Shaping a nanobody against a cupin barrel protein

A leucine in a surface loop stands out in this site on the Cupin 2 conserved barrel domain protein from Aminomonas paucivorans: the starting nanobody both gathers around its side chain and pairs with its backbone. All structures and binding outcomes here are computed estimates, untested by experiment.

Target: MEDREPVVKRLKDLRCFTAPDGSHLAEVLHPHREELPGDGAFSLSWASVPPGGATLPHLLEGRTETYWYLEGSGAMTVGESRISVEAGTAVLVPPGTVQWVENPGPGTLAFLCLVSPPWTEESDRRA

Starting nanobody: EVQLVESGGGLVQPGGSLRLSCAASGRTFSVSGYGWFRQAPGKGRELVASISSDDDSTYYPDSVEGRFTISRDNAKRMVYLQMNSLRAEDTAVYYCAAAERYHGHLVIAYWGQGTQVTVSS

The two are predicted to dock like this:
């Protein structure tokens, strides 16, 4: 069996998109957009939302999206459930379920999103 | 860049109605959704309605569902919030928001300045 080198990603080296409100988003791993070892089962992204920021409701068709909160605290709505979130919180969002995030502040709310199967533009629909 | 200007706020009695308007200008073709948020004194902003720019699908939290309706007129670049059966707890500054899609998230990129709605006897 041939050994393969690890794939190492550092946030500071990723192409990070900065939205006008100061939110930051980076694609960390995507098997359809780079050659990755493994079975190509998921994509991973990182995001941050500044104090007072939020997202609008949207859903992913045919994808499970799991959030892992890294920093800060806030609220997340999944379907009819409103959830308090903080660093160390995981939230699994079933396929086709409306989701959105709020950061009332005062600090940055940051998280990873793992999407399985890998995220595509076609899967991302709004509510 | 997108600019949003709200209007239509005012004083209304409980059970009354108001219609808020949001005029969008600038590079609105990049907007993937609009929302209305409100903020009462001493509280955080909360979403009260959103609408997709793609297919006009809508979302409302339980607190306003059945009472508030978001709509838009793309030709006039207007977003509306019809508020019926108003209650004292609906008193807040109401903000229009525009979101852009970034890597699977609808990130609110632009906010209006707000319009005051006051519901009191």

Numbering is sequential along each chain, not by an antibody scheme. The leucine is target L56. In the binder's third loop, CDR3, L106 and I108 form backbone hydrogen bonds with target L56 and A54, while binder L47 and Y59 cover target P57 and W100. Every swap is in the binder, and each candidate is built on and compared with the baseline, the best design so far.

We begin with G104->S in CDR3. Its predicted affinity, set against the baseline, comes out about even. Serine keeps the glycine's backbone hydrogen bond to target H58, adds a hydrogen bond to target E65 and rests against target W119. Extra contacts need not bring a net benefit, and glycine stays.

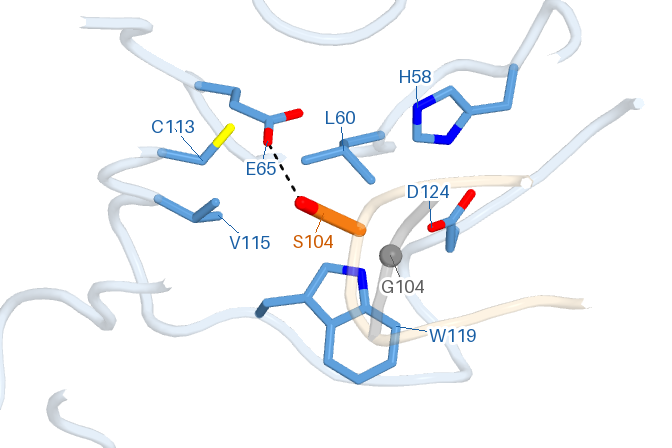
G104->S near target H58, E65 and W119, with the old side chain gray, the new one orange and target residues blue. Throughout, dashed lines are the polar contacts of just the one model drawn; the discussion ignores those that don't recur across predictions.

According to the prediction, Y110->I makes the binder worse at holding the target. The tyrosine at the end of CDR3 lies against target P20, whereas the isoleucine variant cannot be placed reliably. Aromatic rings often stack well on proline, and a branched side chain may be a poor substitute.

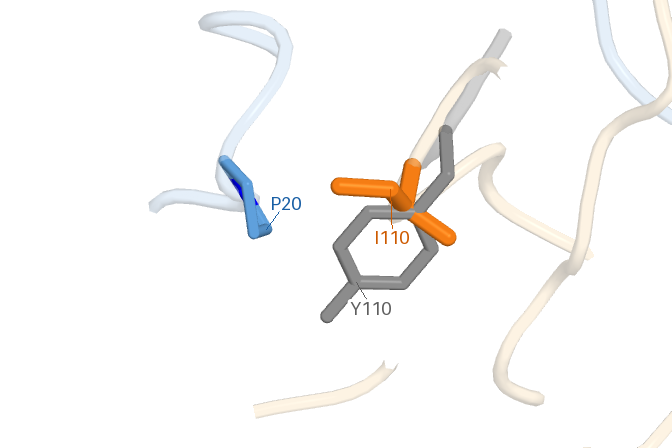
Y110->I beside target P20.

For the candidate combining D54->E in CDR2 with R101->K in CDR3, we'd expect binding to be far weaker than the baseline's. Binder D54 has no steady contact, but R101 forms a salt bridge with target D124. Both swaps preserve charge, yet no dependable pose emerges. Arginine's reach may matter, though the paired swaps cannot be separated.

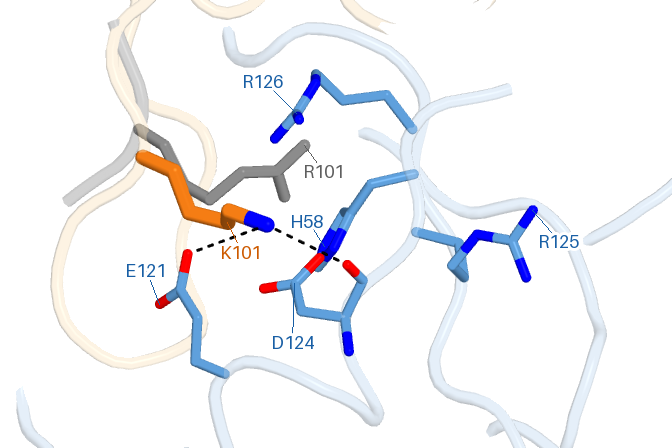
R101->K with target E121, D124 and R126.

Next comes I108->M in CDR3. Predicted verdict: a large loss. Besides its backbone bond, the isoleucine leans on target A54, T55 and L56; with methionine, the binder's placement is uncertain. A longer side chain may be hard to fit where the two backbones run so close.

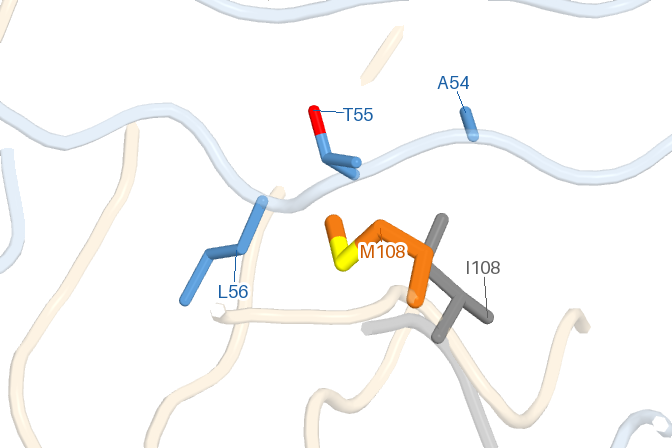
I108->M alongside target A54, T55 and L56.

Once S53->Y in CDR2 and A99->S in CDR3 are made, binding is expected to fall sharply from the baseline. Binder S53 has no regular partner, while A99 touches target L56. The candidate finds no convincing pose. Either a hydroxyl beside that nonpolar leucine or the new bulk in CDR2 could be responsible.

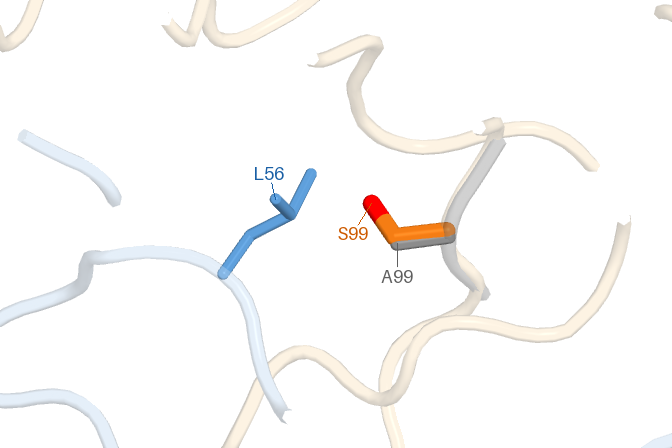
A99->S near target L56, with the variant overlaid on the earlier design's pose.

The modelled affinity of V107->T comes out behind the baseline's. This CDR3 valine sits against target L25, and the threonine variant has no trustworthy placement. Threonine has nearly valine's shape but trades a methyl for a hydroxyl, which suggests that this spot prefers a nonpolar surface.

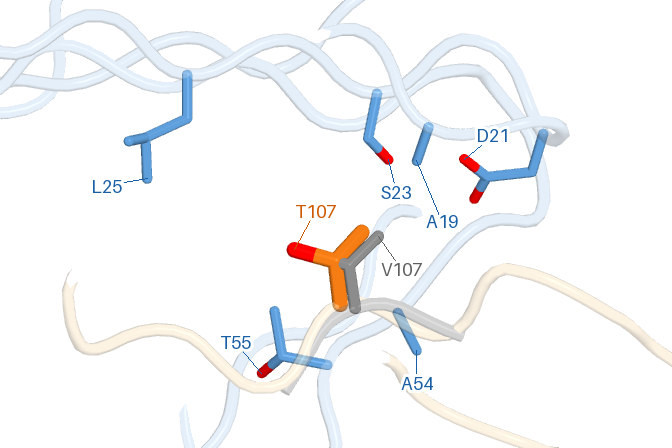
V107->T among target A19, S23 and L25.

The prediction is that G35->L in CDR1 weakens the binder's hold. Glycine only grazes target L56, so there might seem to be a gap to fill, but leucine leaves the pose unresolved. There may be too little room, and the starting design remains the baseline.

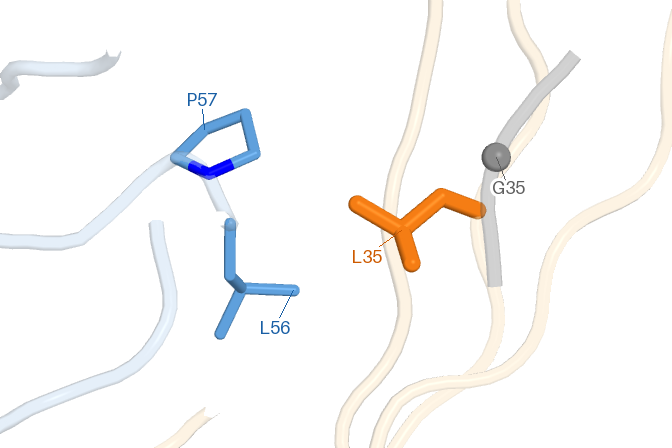
G35->L next to target L56 and P57.

For I108->A, we'd expect much stronger binding than the baseline's. Alanine gives up the isoleucine's packing against target A54, T55 and L56 but keeps the backbone bond to A54. Elsewhere, binder L47 gains a backbone hydrogen bond to target E102, and binder H103 meets target W119. Taken with the methionine result, this suggests that a small side chain lets the whole binder seat better. The candidate becomes the baseline.

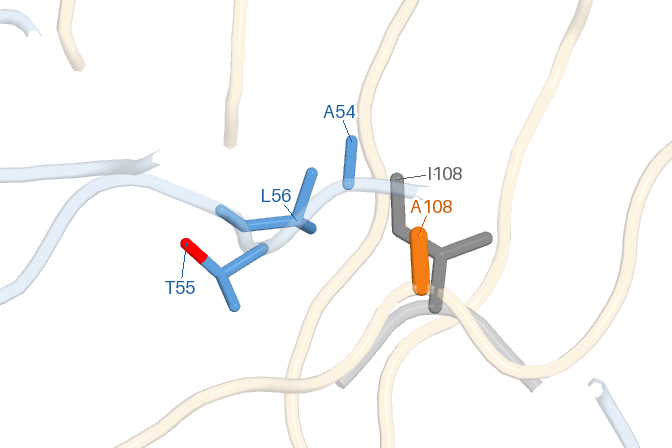
I108->A alongside target A54, T55 and L56.

Now we pair Y59->E in CDR2 with A108->V. Computed verdict: a large loss. The tyrosine covers target P57, V98 and W100, and the candidate cannot be positioned with confidence. Glutamate would bring charge to a nonpolar patch, while valine restores bulk at binder position 108. Either could do the damage.

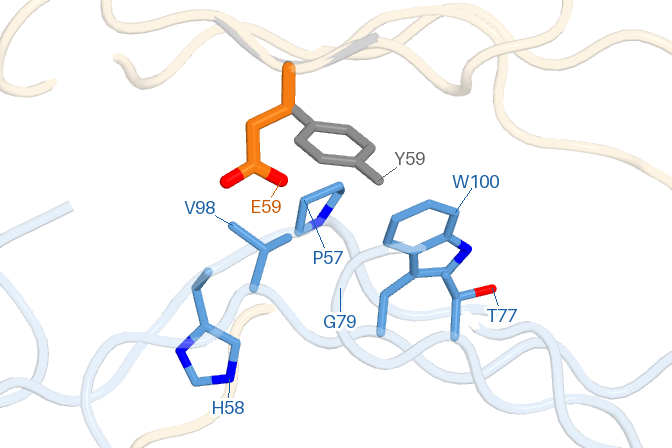
Y59->E near target P57, V98 and W100, overlaid on the earlier design's pose.

With Y110->D, binding is expected to drop far below the baseline. The ring lying against target P20 is removed, and again no reliable pose results. Since neither a nonpolar branch nor a small acid replaces tyrosine, its broad flat face is probably what suits the proline.

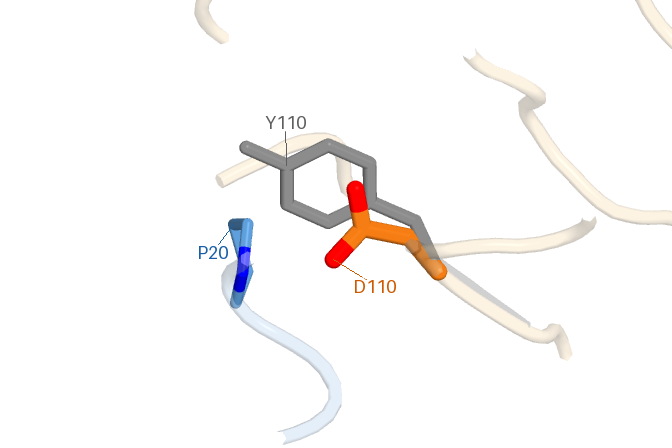
Y110->D beside target P20, overlaid on the earlier design's pose.

Set against the baseline, the predicted affinity of Y102->F in CDR3 comes out far behind. Tyrosine here contacts target F17, A19 and L25, while phenylalanine keeps only A19. The missing hydroxyl may help position the ring, although no hydrogen bond is seen that would explain so large an effect.

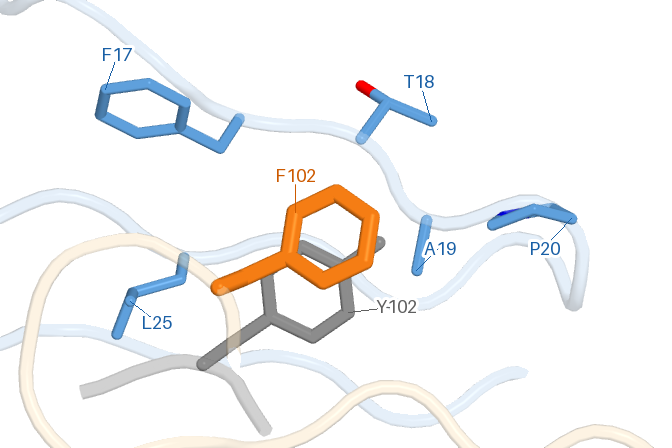
Y102->F with target F17, A19 and L25.

According to the prediction, Y102->L leaves the binder worse at holding the target. Leucine merely brushes target A19 and L25. Binder H103 shifts from target W119 to F17 and L25, while binder H105 and V107 lose their contacts with target F111 and L25, respectively. Neither a bare ring nor an aliphatic chain seems to fill this patch as tyrosine does, so Y102 stays.

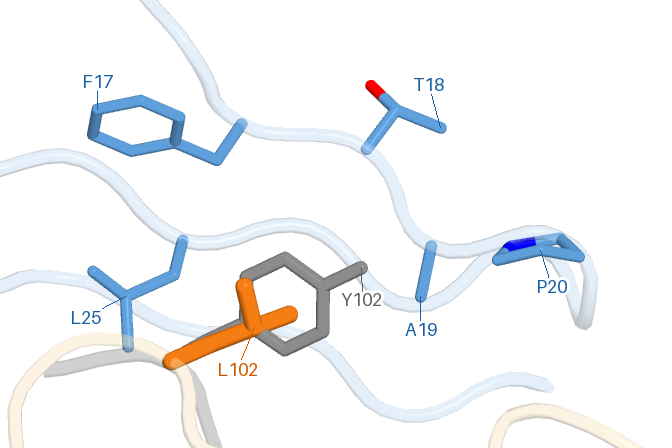
Y102->L with target F17, A19 and L25.

For Y34->V in CDR1 together with A109->L in CDR3, we'd expect far weaker binding than the baseline's. Binder Y34 just reaches target L56, and A109 rests on target P20. After the swaps, the pose is uncertain. Leucine may crowd the target loop, or tyrosine may support the binder's own structure; this pair cannot tell us which.

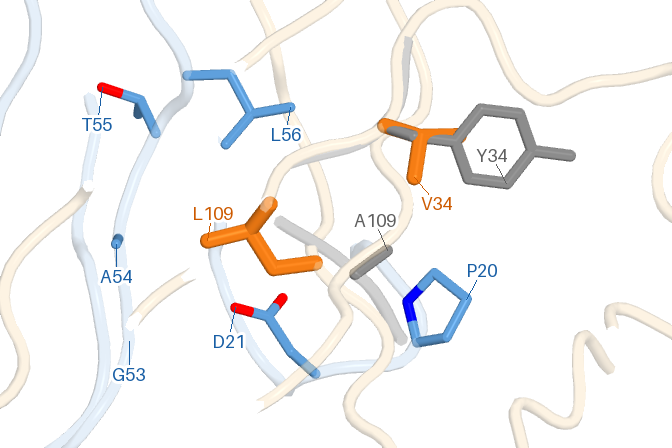
Y34->V and A109->L near target P20, D21 and L56, overlaid on the earlier design's pose.

Take A109->H alone. Predicted verdict: a loss. Histidine exchanges alanine's contact with target P20 for packing against target F17 and A19 and a hydrogen bond to S23. Binder H105 moves from target Y67 to S45 and A47, binder L47 loses its bond to target E102, and binder Y102 leaves target A19. The new contacts apparently cost more than they return, and alanine stays.

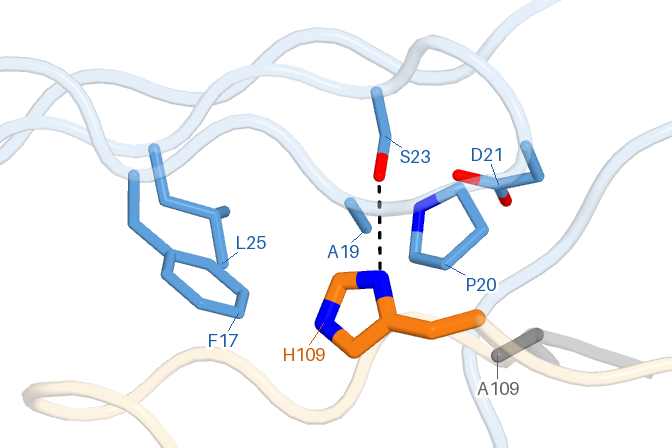
A109->H among target F17, A19, P20 and S23.

Once S32->E is made in CDR1, binding is expected to increase relative to the baseline. Serine has no consistent contact, whereas glutamate lies along target R126 and forms a salt bridge with it. The longer, negatively charged side chain appears to put an idle position to work. E32 joins A108 in the baseline.

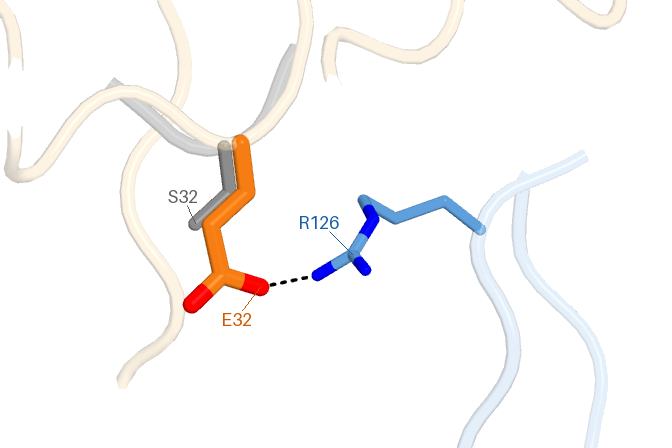
S32->E beside target R126.

The computed affinity of E32->V comes out far behind this baseline. Valine still touches target R126 but cannot form the salt bridge. Binder H105 also loses target Y67 and F111, and the backbone bond between binder L106 and target L56 disappears. Touching the arginine seems insufficient without a matching charge, so glutamate is kept.

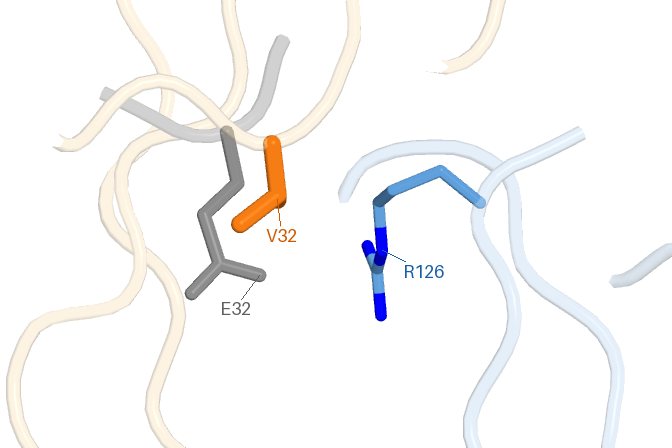
E32->V beside target R126.

Together, H105->V and V107->I in CDR3 are predicted to make the binder better at holding the target. Valine keeps histidine's contact with target L25 but drops Y67 and F111. Isoleucine retains target L25 and extends to S23. Binder R101 now meets target W119, and binder H103 gains contact with target A26 and a backbone hydrogen bond to S45. Nonpolar side chains may fit better around target L25, though neither swap can take the credit alone. Both enter the baseline.

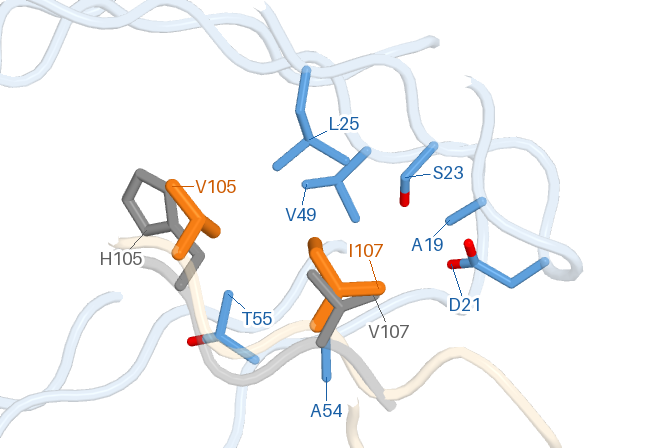
H105->V and V107->I around target S23, L25 and V49.

For S52->Y in CDR2, we'd expect weaker binding than the baseline's. Serine already touches target R126. Tyrosine keeps that contact, reaches target A127 and hydrogen bonds to the backbone of target P57, while binder D54 and H103 gain packing against target R126 and F17. However, binder E32, S50 and R101 lose their packing against target R126, P57 and W119, respectively. The ring probably displaces useful neighbours, and serine stays.

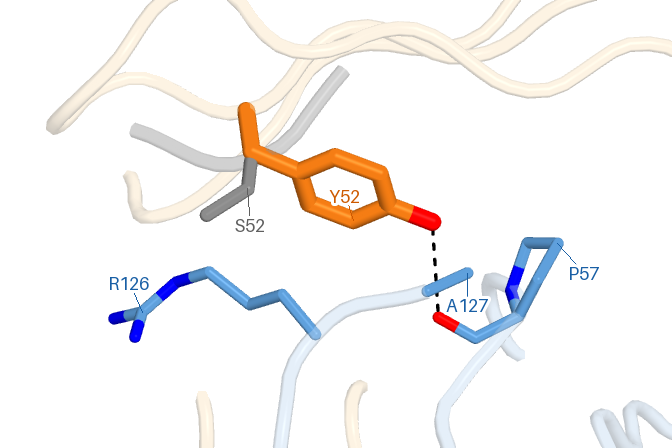
S52->Y with target P57, R126 and A127.

The best design overall carries S32->E, H105->V, V107->I and I108->A. It is predicted to bind far better than the start, with a confidently modelled interface.

Final nanobody: EVQLVESGGGLVQPGGSLRLSCAASGRTFSVEGYGWFRQAPGKGRELVASISSDDDSTYYPDSVEGRFTISRDNAKRMVYLQMNSLRAEDTAVYYCAAAERYHGVLIAAYWGQGTQVTVSS

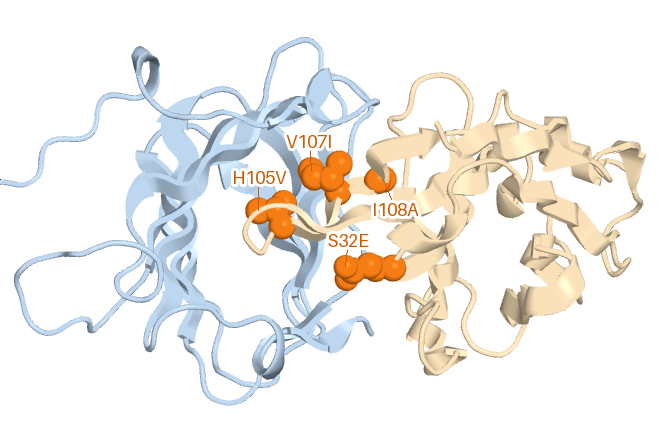
The whole final complex, with the target pale blue, the binder pale orange and side chains that differ from the start as orange spheres.

The predictions favor a binder whose CDR3 backbone pairs with the target's: L106 with target L56, A108 with target A54, and A109 with target D21. Alanine is preferred at binder positions 108 and 109. Tyrosine is favored at 102, against target F17, A19 and L25, and at 110, against target P20. The nonpolar pair V105 and I107 suits target L25, while binder F37, L47, Y59 and A99 cover the patch around target L56, P57 and W100.

At the target's charged tail, the predictions favor opposite charges, with binder E32 facing target R126 and binder R101 retained against target E121 and D124. They discourage bulk at binder positions 35, 52, 108 and 109, a polar side chain at 107, and replacement of Y102 or Y110. Above all, they favor swaps that suit the whole interface, since a side chain can gain contacts while its neighbours lose theirs.